# Mutating a minibinder against a 2'-5' RNA ligase

The target is the 2'-5' RNA ligase of Frondihabitans sp. PAMC 28766, or possibly one domain of it.

Target sequence: MDEGRLLTVNATPEEVPAVVSRDLWPVHVTILGNFRVEGALEDVVADYVASLAKHTEAFTMRLGPRAQFGSDLTIPVLLAEHSMFHEMHELLSGEVTRLPGFDACEPSHWASGYRPHATLGSAVDIDDKDMLAIKWLTLASLTGNRAQRLRSIELL

Starting minibinder: MRRRFNPRSDRELAEHLLEFVRAQGDRELIRELEEFIDNNLPTRRLRLIFFRLLANHEDSFSRYQFPGNPGMTPREVWRWLFRRRR

Here is the predicted structure of the unmutated complex.
């Protein structure tokens, strides 16, 4: 079976661990939501992420306000509306969506539906108006409750 | 001090990119660049095209030197192109 792994691309202040429970993910802003491509093309996705990271300067942005996401509006998030996230999403999605076998789990959250945010979890360390430094892009695969780092590139 | 020559406009950059892409034979990028030039499209469109070129032709494009004295590298042109964000 040549079906690829479930992938995601995230922007973070620090390099994420090589393997982490999704319950313990560090603070991040998702650039590309969960998607698949044909398995042979996962390295191509990683190369796209590296190409973007090699030309993107690290930046700092202010989180907030708080919002509720999901169909029942029960998922607490901090909005992260910064033009750099929209630009990264647009550049990467423009290439990834062309790859054979591309399939987004939540296609309505891509392109015009993309709303950058940080999900509020058990971490009590972030809140409205906190500054978040964005220094890394990471491609990860997701299996159950586990995230595996496939490629991580420090920004300029 | 010494000045670095850079493209003077989006159109000039697009014309150089088109010349490069024609040598690569990438029909989709050729069409996109011709559309950009012919219809005077906004800078956002050129940024998308430039990234697509970097992402899909990295080996050949990473060594390309834009004309000038001195010429610019793709990294330097990226910096120029993306500094003009709105």
């Amino acid at each position: 079976m040549d079906e690829g792994r479930l992938l995601t691309v995230n922007a973070t202040p620090e390099e994420v661990p090589a393997v982490v429970s999704r319950d313990l993910w560090p603070v991040h802003v998702t650039i590309l939501g969960n998607f698949r491509v044909e398995g042979a093309l996962e390295d191509v996705v990683a190369d796209y992420v590296a190409s973007l990271a090699k030309h993107t300067e690290a930046f700092t942005m202010r989180l907030g306000p708080r919002a509720q996401f999901g169909s029942d509006l029960t998922i607490p998030v901090l909005l992260a509306e910064h033009s750099m996230f929209h630009e990264m999403h647009e550049l990467l999605s423009g290439e990834v969506t062309r790859l054979p076998g591309f399939d987004a789990c939540e296609p309505s959250h891509w392109a015009s539906g993309y709303r950058p945010h940080a999900t509020l979890g058990s971490a009590v360390d972030i809140d409205d108006k906190d500054m978040l430094a964005i220094k890394w892009l990471t491609l990860a695969s997701l299996t159950g409750n586990r995230a595996q780092r496939l490629r991580s590139i420090e920004l300029l | 001090m010494r000045r670095r020559f850079n493209p003077r406009s989006d159109r000039e950059l697009a014309e150089h990119l088109l010349e490069f892409v024609r040598a690569q034979g990438d029909r989709e990028l050729i069409r996109e660049l011709e559309e950009f030039i012919d219809n005077n499209l906004p800078t956002r469109r050129l940024r998308l095209i430039f990234f697509r070129l970097l992402a899909n032709h990295e080996d050949s494009f990473s060594r390309y030197q834009f004309p000038g004295n001195p010429g610019m590298t793709p990294r330097e042109v990226w910096r120029w192109l993306f500094r003009r964000r709105r």

All structures and binding outcomes here come from computation rather than measurement.

## Candidate 1: E28Y, R44Y and R47Y

With E28Y, R44Y and R47Y together, the predicted binding verdict is strongly unfavorable. In the starting binder, our working design, E28 on helix 2 forms a salt bridge with target R98. On helix 3, R44 pairs with target E90, while R47 grazes E87 and L91. Tyrosines cannot replace those charge pairs, which may explain why no reliable complex emerges, but no single mutation can be blamed.

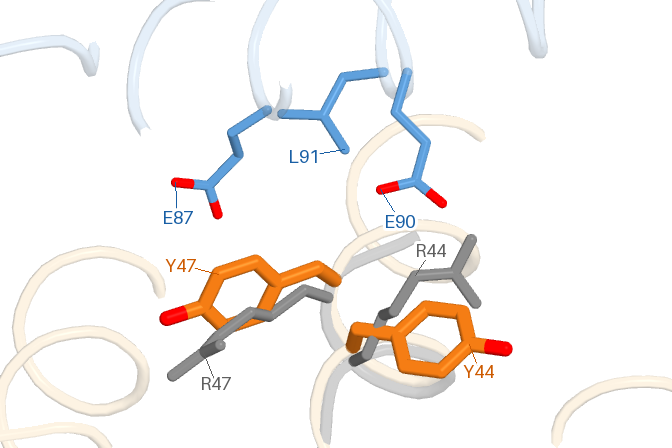
R44Y and R47Y laid onto the earlier pose near target E87, E90 and L91, with old side chains gray, new ones orange and target residues blue. These views use one predicted model apiece and draw its polar contacts as dashes; only those that persist from model to model count as bonds in the text.

## Candidate 2: F51Y

The model suggests that F51Y greatly loosens binding relative to the working design. Binder F51, on helix 3, lies against target S51, L52, L91, L92 and E95. Tyrosine keeps those neighbors and hydrogen-bonds to the backbone of target Y48. Elsewhere, binder R47 replaces R85 as the partner of target E87, and binder L48 leaves E90. Burying a hydroxyl among leucines may cost more than the new bond repays.

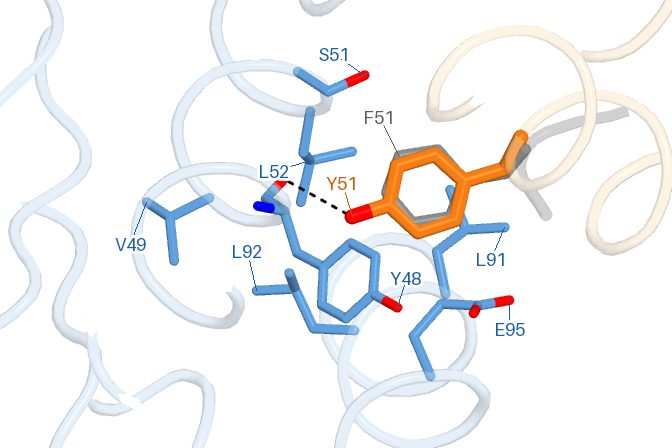
F51Y among target Y48, S51, L52, L91, L92 and E95.

## Candidate 3: E28N

The E28N variant is predicted to perform far worse than the working design. Asparagine is shorter than glutamate and neutral, so it cannot keep the salt bridge to target R98, and the binder's placement becomes uncertain. Since this mutation stands alone, it suggests that the glutamate matters.

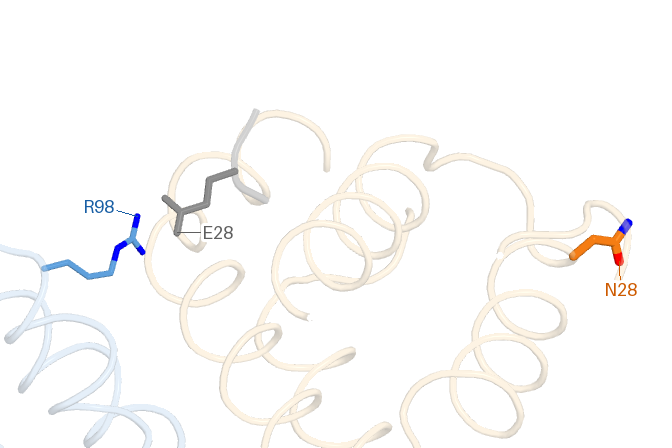
E28N laid onto the earlier pose beside target R98.

## Candidate 4: L54R

For L54R, the computed verdict is heavily unfavorable. Binder L54, on helix 3, rests against target H55, and with arginine there the model cannot settle on a complex. A compact nonpolar side chain probably suits the histidine ring better than a long, charged one.

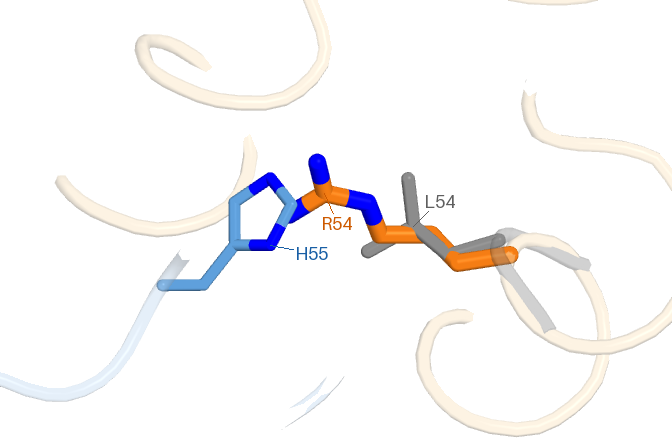
L54R laid onto the earlier pose beside target H55.

## Candidate 5: R75W

Modeling indicates that R75W weakens binding sharply. From helix 4, binder R75 hydrogen-bonds to the backbone of target K54 and leans on H55. The tryptophan variant has no trustworthy pose, perhaps because a rigid ring cannot reproduce arginine's flexible reach.

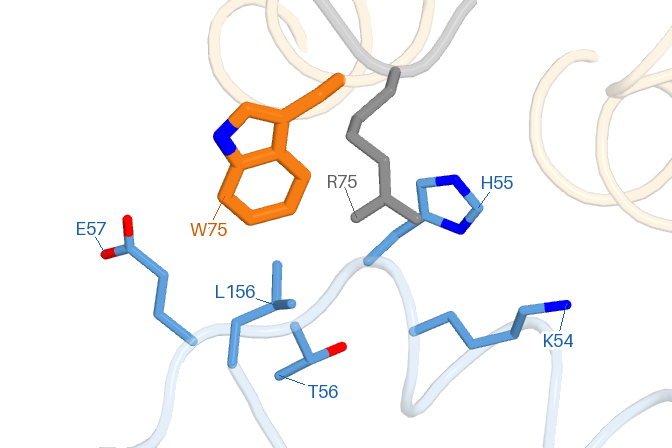
R75W near target K54, H55, T56, E57 and L156.

## Candidate 6: R52Y

The R52Y variant falls far below the working design in the predictions. Binder R52, on helix 3, lies against target E95 and R98, forming a salt bridge with the first despite the like charge of the second. Tyrosine retains only packing on E95. Binder R47 gains a salt bridge to target E90, but binder L48, F51 and W78 lose touch with E90, L92 and L52, respectively. Pairing with E95 seems to outweigh any repulsion from R98.

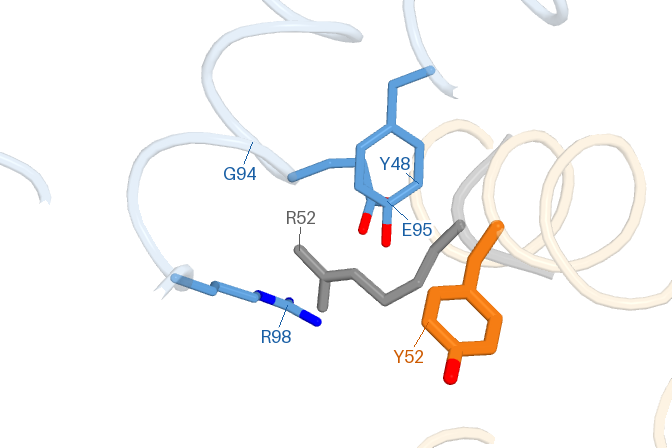
R52Y with target Y48, G94, E95 and R98.

## Candidate 7: E28D, F51K and W78Y

Taking E28D, F51K and W78Y together, the predicted verdict is very unfavorable, and no dependable complex forms. Aspartate shortens the reach toward target R98, and lysine brings charge to the leucine patch. Tyrosine shrinks binder W78, which from helix 4 covers target L52 and H55 and hydrogen-bonds to the H55 backbone. Any of these could be responsible.

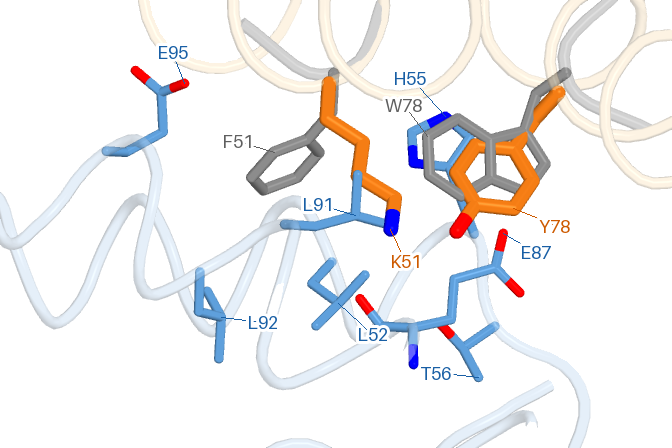
F51K and W78Y laid onto the earlier pose near target L52, H55, L91, L92 and E95.

## Candidate 8: F51W, E58Y and R75D

The calculation suggests that F51W, E58Y and R75D together loosen binding severely, leaving the pose unresolved. Binder E58, on helix 3, hydrogen-bonds to target S51 and pairs with K54, a salt bridge tyrosine cannot make. Meanwhile, tryptophan enlarges the ring at the leucine patch, and aspartate reverses the charge that faced the K54 backbone. Their effects cannot be separated here.

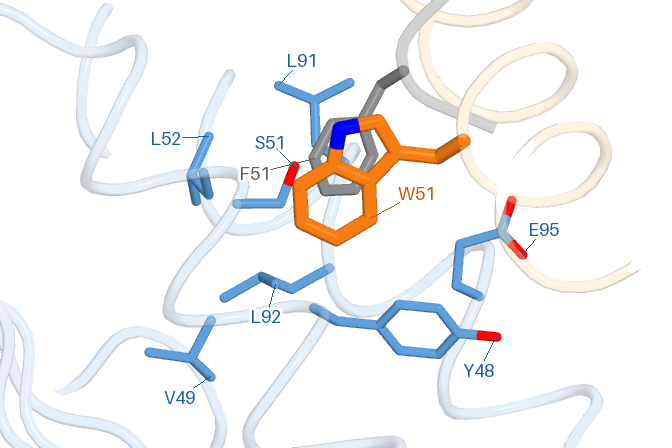
F51W among target Y48, S51, L52, L91, L92 and E95.

## Candidate 9: E28D, F82M and R85F

The variant carrying E28D, F82M and R85F is expected to perform much worse than the working design. Binder F82, on helix 4, normally covers target E87 and L91, and R85, in a loop, pairs with E87. Their replacements only brush E87, while D28 holds no stable contact with the target. The binder shifts, and its L48, F51 and W78 all lose some packing. The mutations may share the damage.

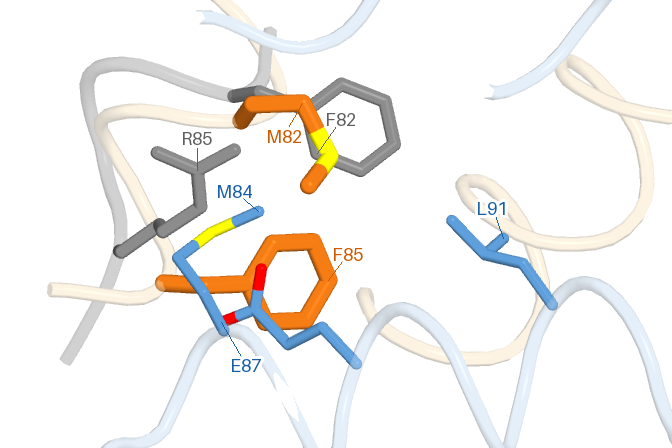
F82M and R85F near target M84, E87 and L91.

## Candidate 10: N56I

For N56I, the modeled verdict is decidedly unfavorable. Binder N56, on helix 3, hydrogen-bonds to target Y48 and E95. Isoleucine can do neither and merely skims Y48, while binder W78 loses contact with target L52. A branched nonpolar side chain seems poorly suited to this polar spot.

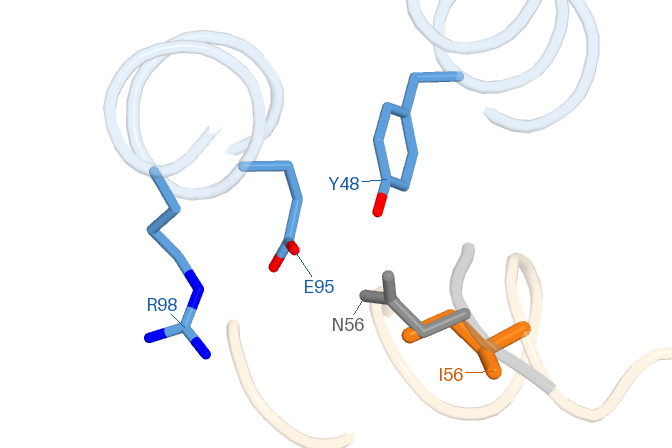
N56I near target Y48, E95 and R98.

## Candidate 11: E28R, L54F and E58H

The model suggests that E28R, L54F and E58H greatly weaken binding, and it places the binder with little certainty. Arginine would put a positive charge opposite target R98, phenylalanine adds bulk at target H55, and histidine removes the acid that paired with target K54. Losing the charge pairs is a plausible cause, though nothing isolates it.

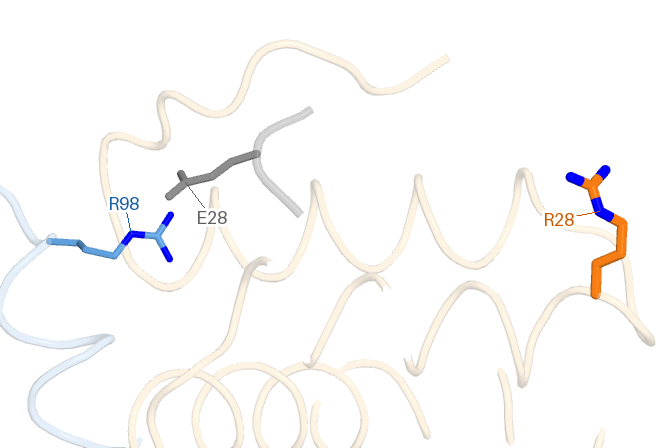
E28R laid onto the earlier pose beside target R98.

## Candidate 12: R27A, R47K and Q65F

The variant with R27A, R47K and Q65F is predicted to outperform the working design, and replaces it. Binder positions 27, on helix 2, and 65, on helix 3, make no lasting target contact before or after. K47 forms a salt bridge with target E87, which R47 only grazed, and binder R85 gives up that partner. Binder F51 also reaches target Y48 and R75 reaches L156, while L48 leaves E90.

The lysine is the most visible change, but we cannot credit it alone, since the other mutations could act through the binder's fold.

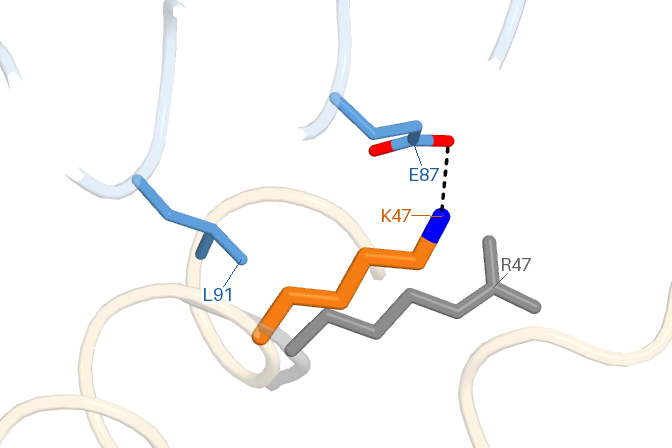
R47K beside target E87 and L91.

## Candidate 13: A55I

For A55I, the predicted verdict is favorable, and the mutation joins the working design. Binder A55, on helix 3, touches only target Y48, whereas isoleucine spans Y48 and E95. Binder K47 now also nestles against target E87, although F51 relinquishes Y48. The larger side chain probably fills space that alanine left open beside the tyrosine ring.

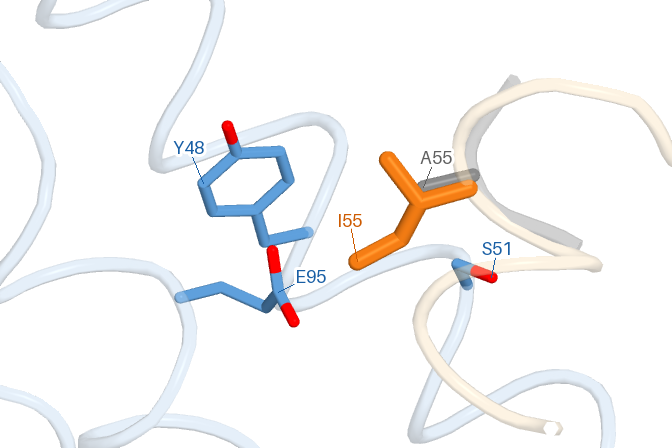
A55I with target Y48, S51 and E95.

## Candidate 14: F51W

The modeled complex suggests that F51W, now on its own, loosens binding substantially. Tryptophan keeps target L52, L91, L92 and E95 and trades S51 for Y48, while binder R52 stops packing against target R98. These modest changes do not readily explain so large a drop, though the bigger ring may fit awkwardly.

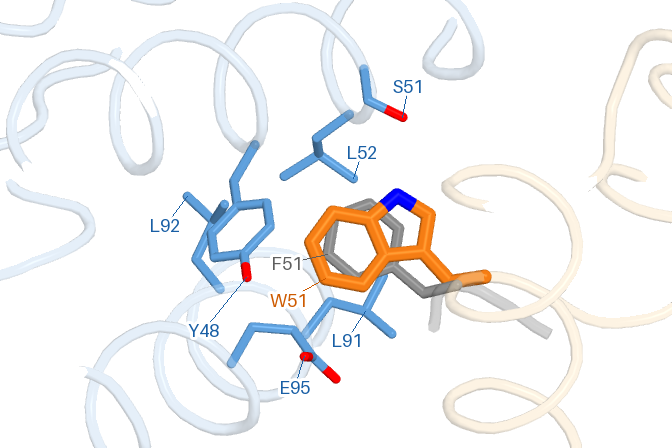
F51W among target Y48, S51, L52, L91, L92 and E95.

## Candidate 15: F51E

The F51E variant is computed to perform far worse than the working design, with no credible pose. Replacing phenylalanine with glutamate would bury a negative charge among the target's leucines and next to its E95, and both are likely to be costly.

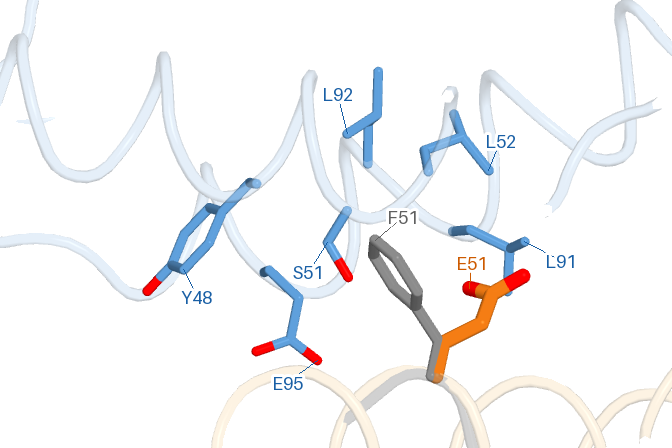
F51E laid onto the earlier pose among target Y48, S51, L52, L91, L92 and E95.

## Candidate 16: F51V

For F51V, the predicted verdict is strongly unfavorable, and the binder's position is again uncertain. Valine is nonpolar but probably too short to span target L52, L91 and L92 as phenylalanine does. Together with the other substitutions here, this suggests that size and shape matter alongside hydrophobicity.

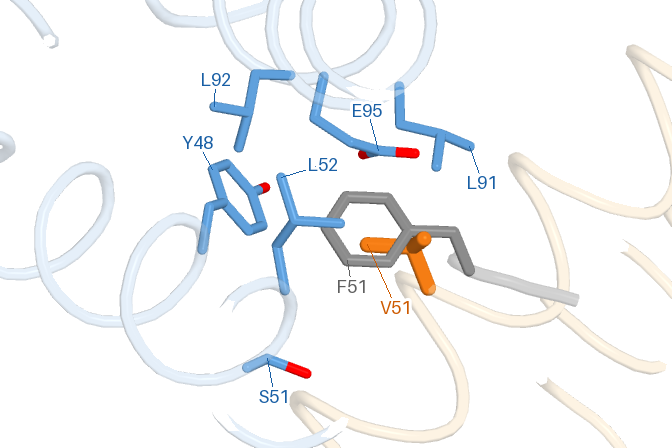
F51V among target Y48, S51, L52, L91, L92 and E95.

## Candidate 17: N56R

The model suggests that N56R tightens binding relative to the working design, so it is carried forward. By this stage, binder N56 no longer holds its original hydrogen bonds or any other persistent target contact, leaving little to lose. The only feature noted for arginine is its nearness to target R98, a like charge, so the contacts do not explain the gain.

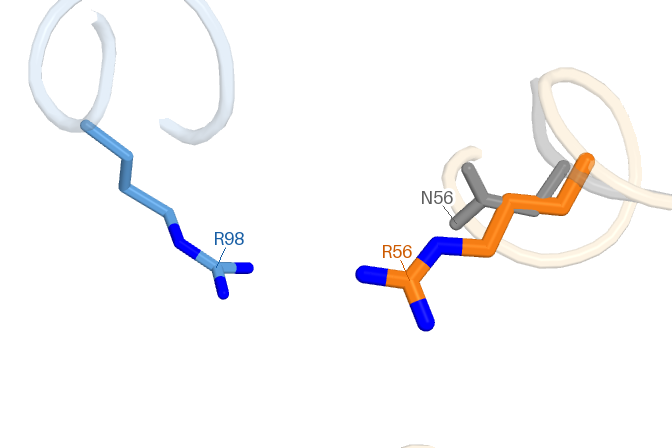
N56R near target R98.

## The final design

Candidate 17 is the best overall, carrying R27A, R47K, A55I, N56R and Q65F. It is predicted to bind far better than the starting design, and its modeled interface is well defined.

Final sequence: MRRRFNPRSDRELAEHLLEFVRAQGDAELIRELEEFIDNNLPTRRLKLIFFRLLIRHEDSFSRYFFPGNPGMTPREVWRWLFRRRR

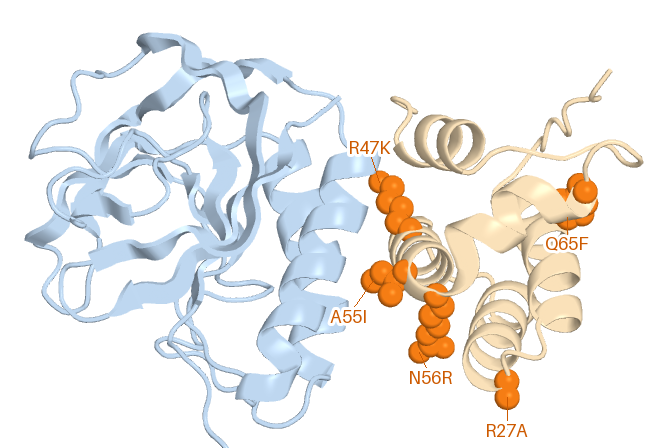
The final complex, with the target pale blue, the binder pale orange and side chains that differ from the start as orange spheres.

## What this target wants

The predictions favor a nonpolar center on the target's helices. Binder F51 covers target L52, L91 and L92, and no larger, smaller or more polar replacement tried matches it. Around it, binder L48 and F82 meet target L91, L54 meets H55, and W78 spans L52, H55 and L91. Binder position 55 does better with isoleucine than alanine against target Y48 and E95.

Around that center, the favored design matches charges: binder E28 with target R98, R44 with E90, K47 with E87, R52 with E95, E58 with K54, and R79 with E57. Single mutations support E28 and R52 most directly. Arginine is also preferred to tryptophan at binder position 75, which ends up against target L156, and is favored at 56 for unclear reasons.

The predictions argue against altering binder F51, putting arginine at 54 or isoleucine at 56, and exchanging the charged partners of target R98 and E95 for neutral side chains.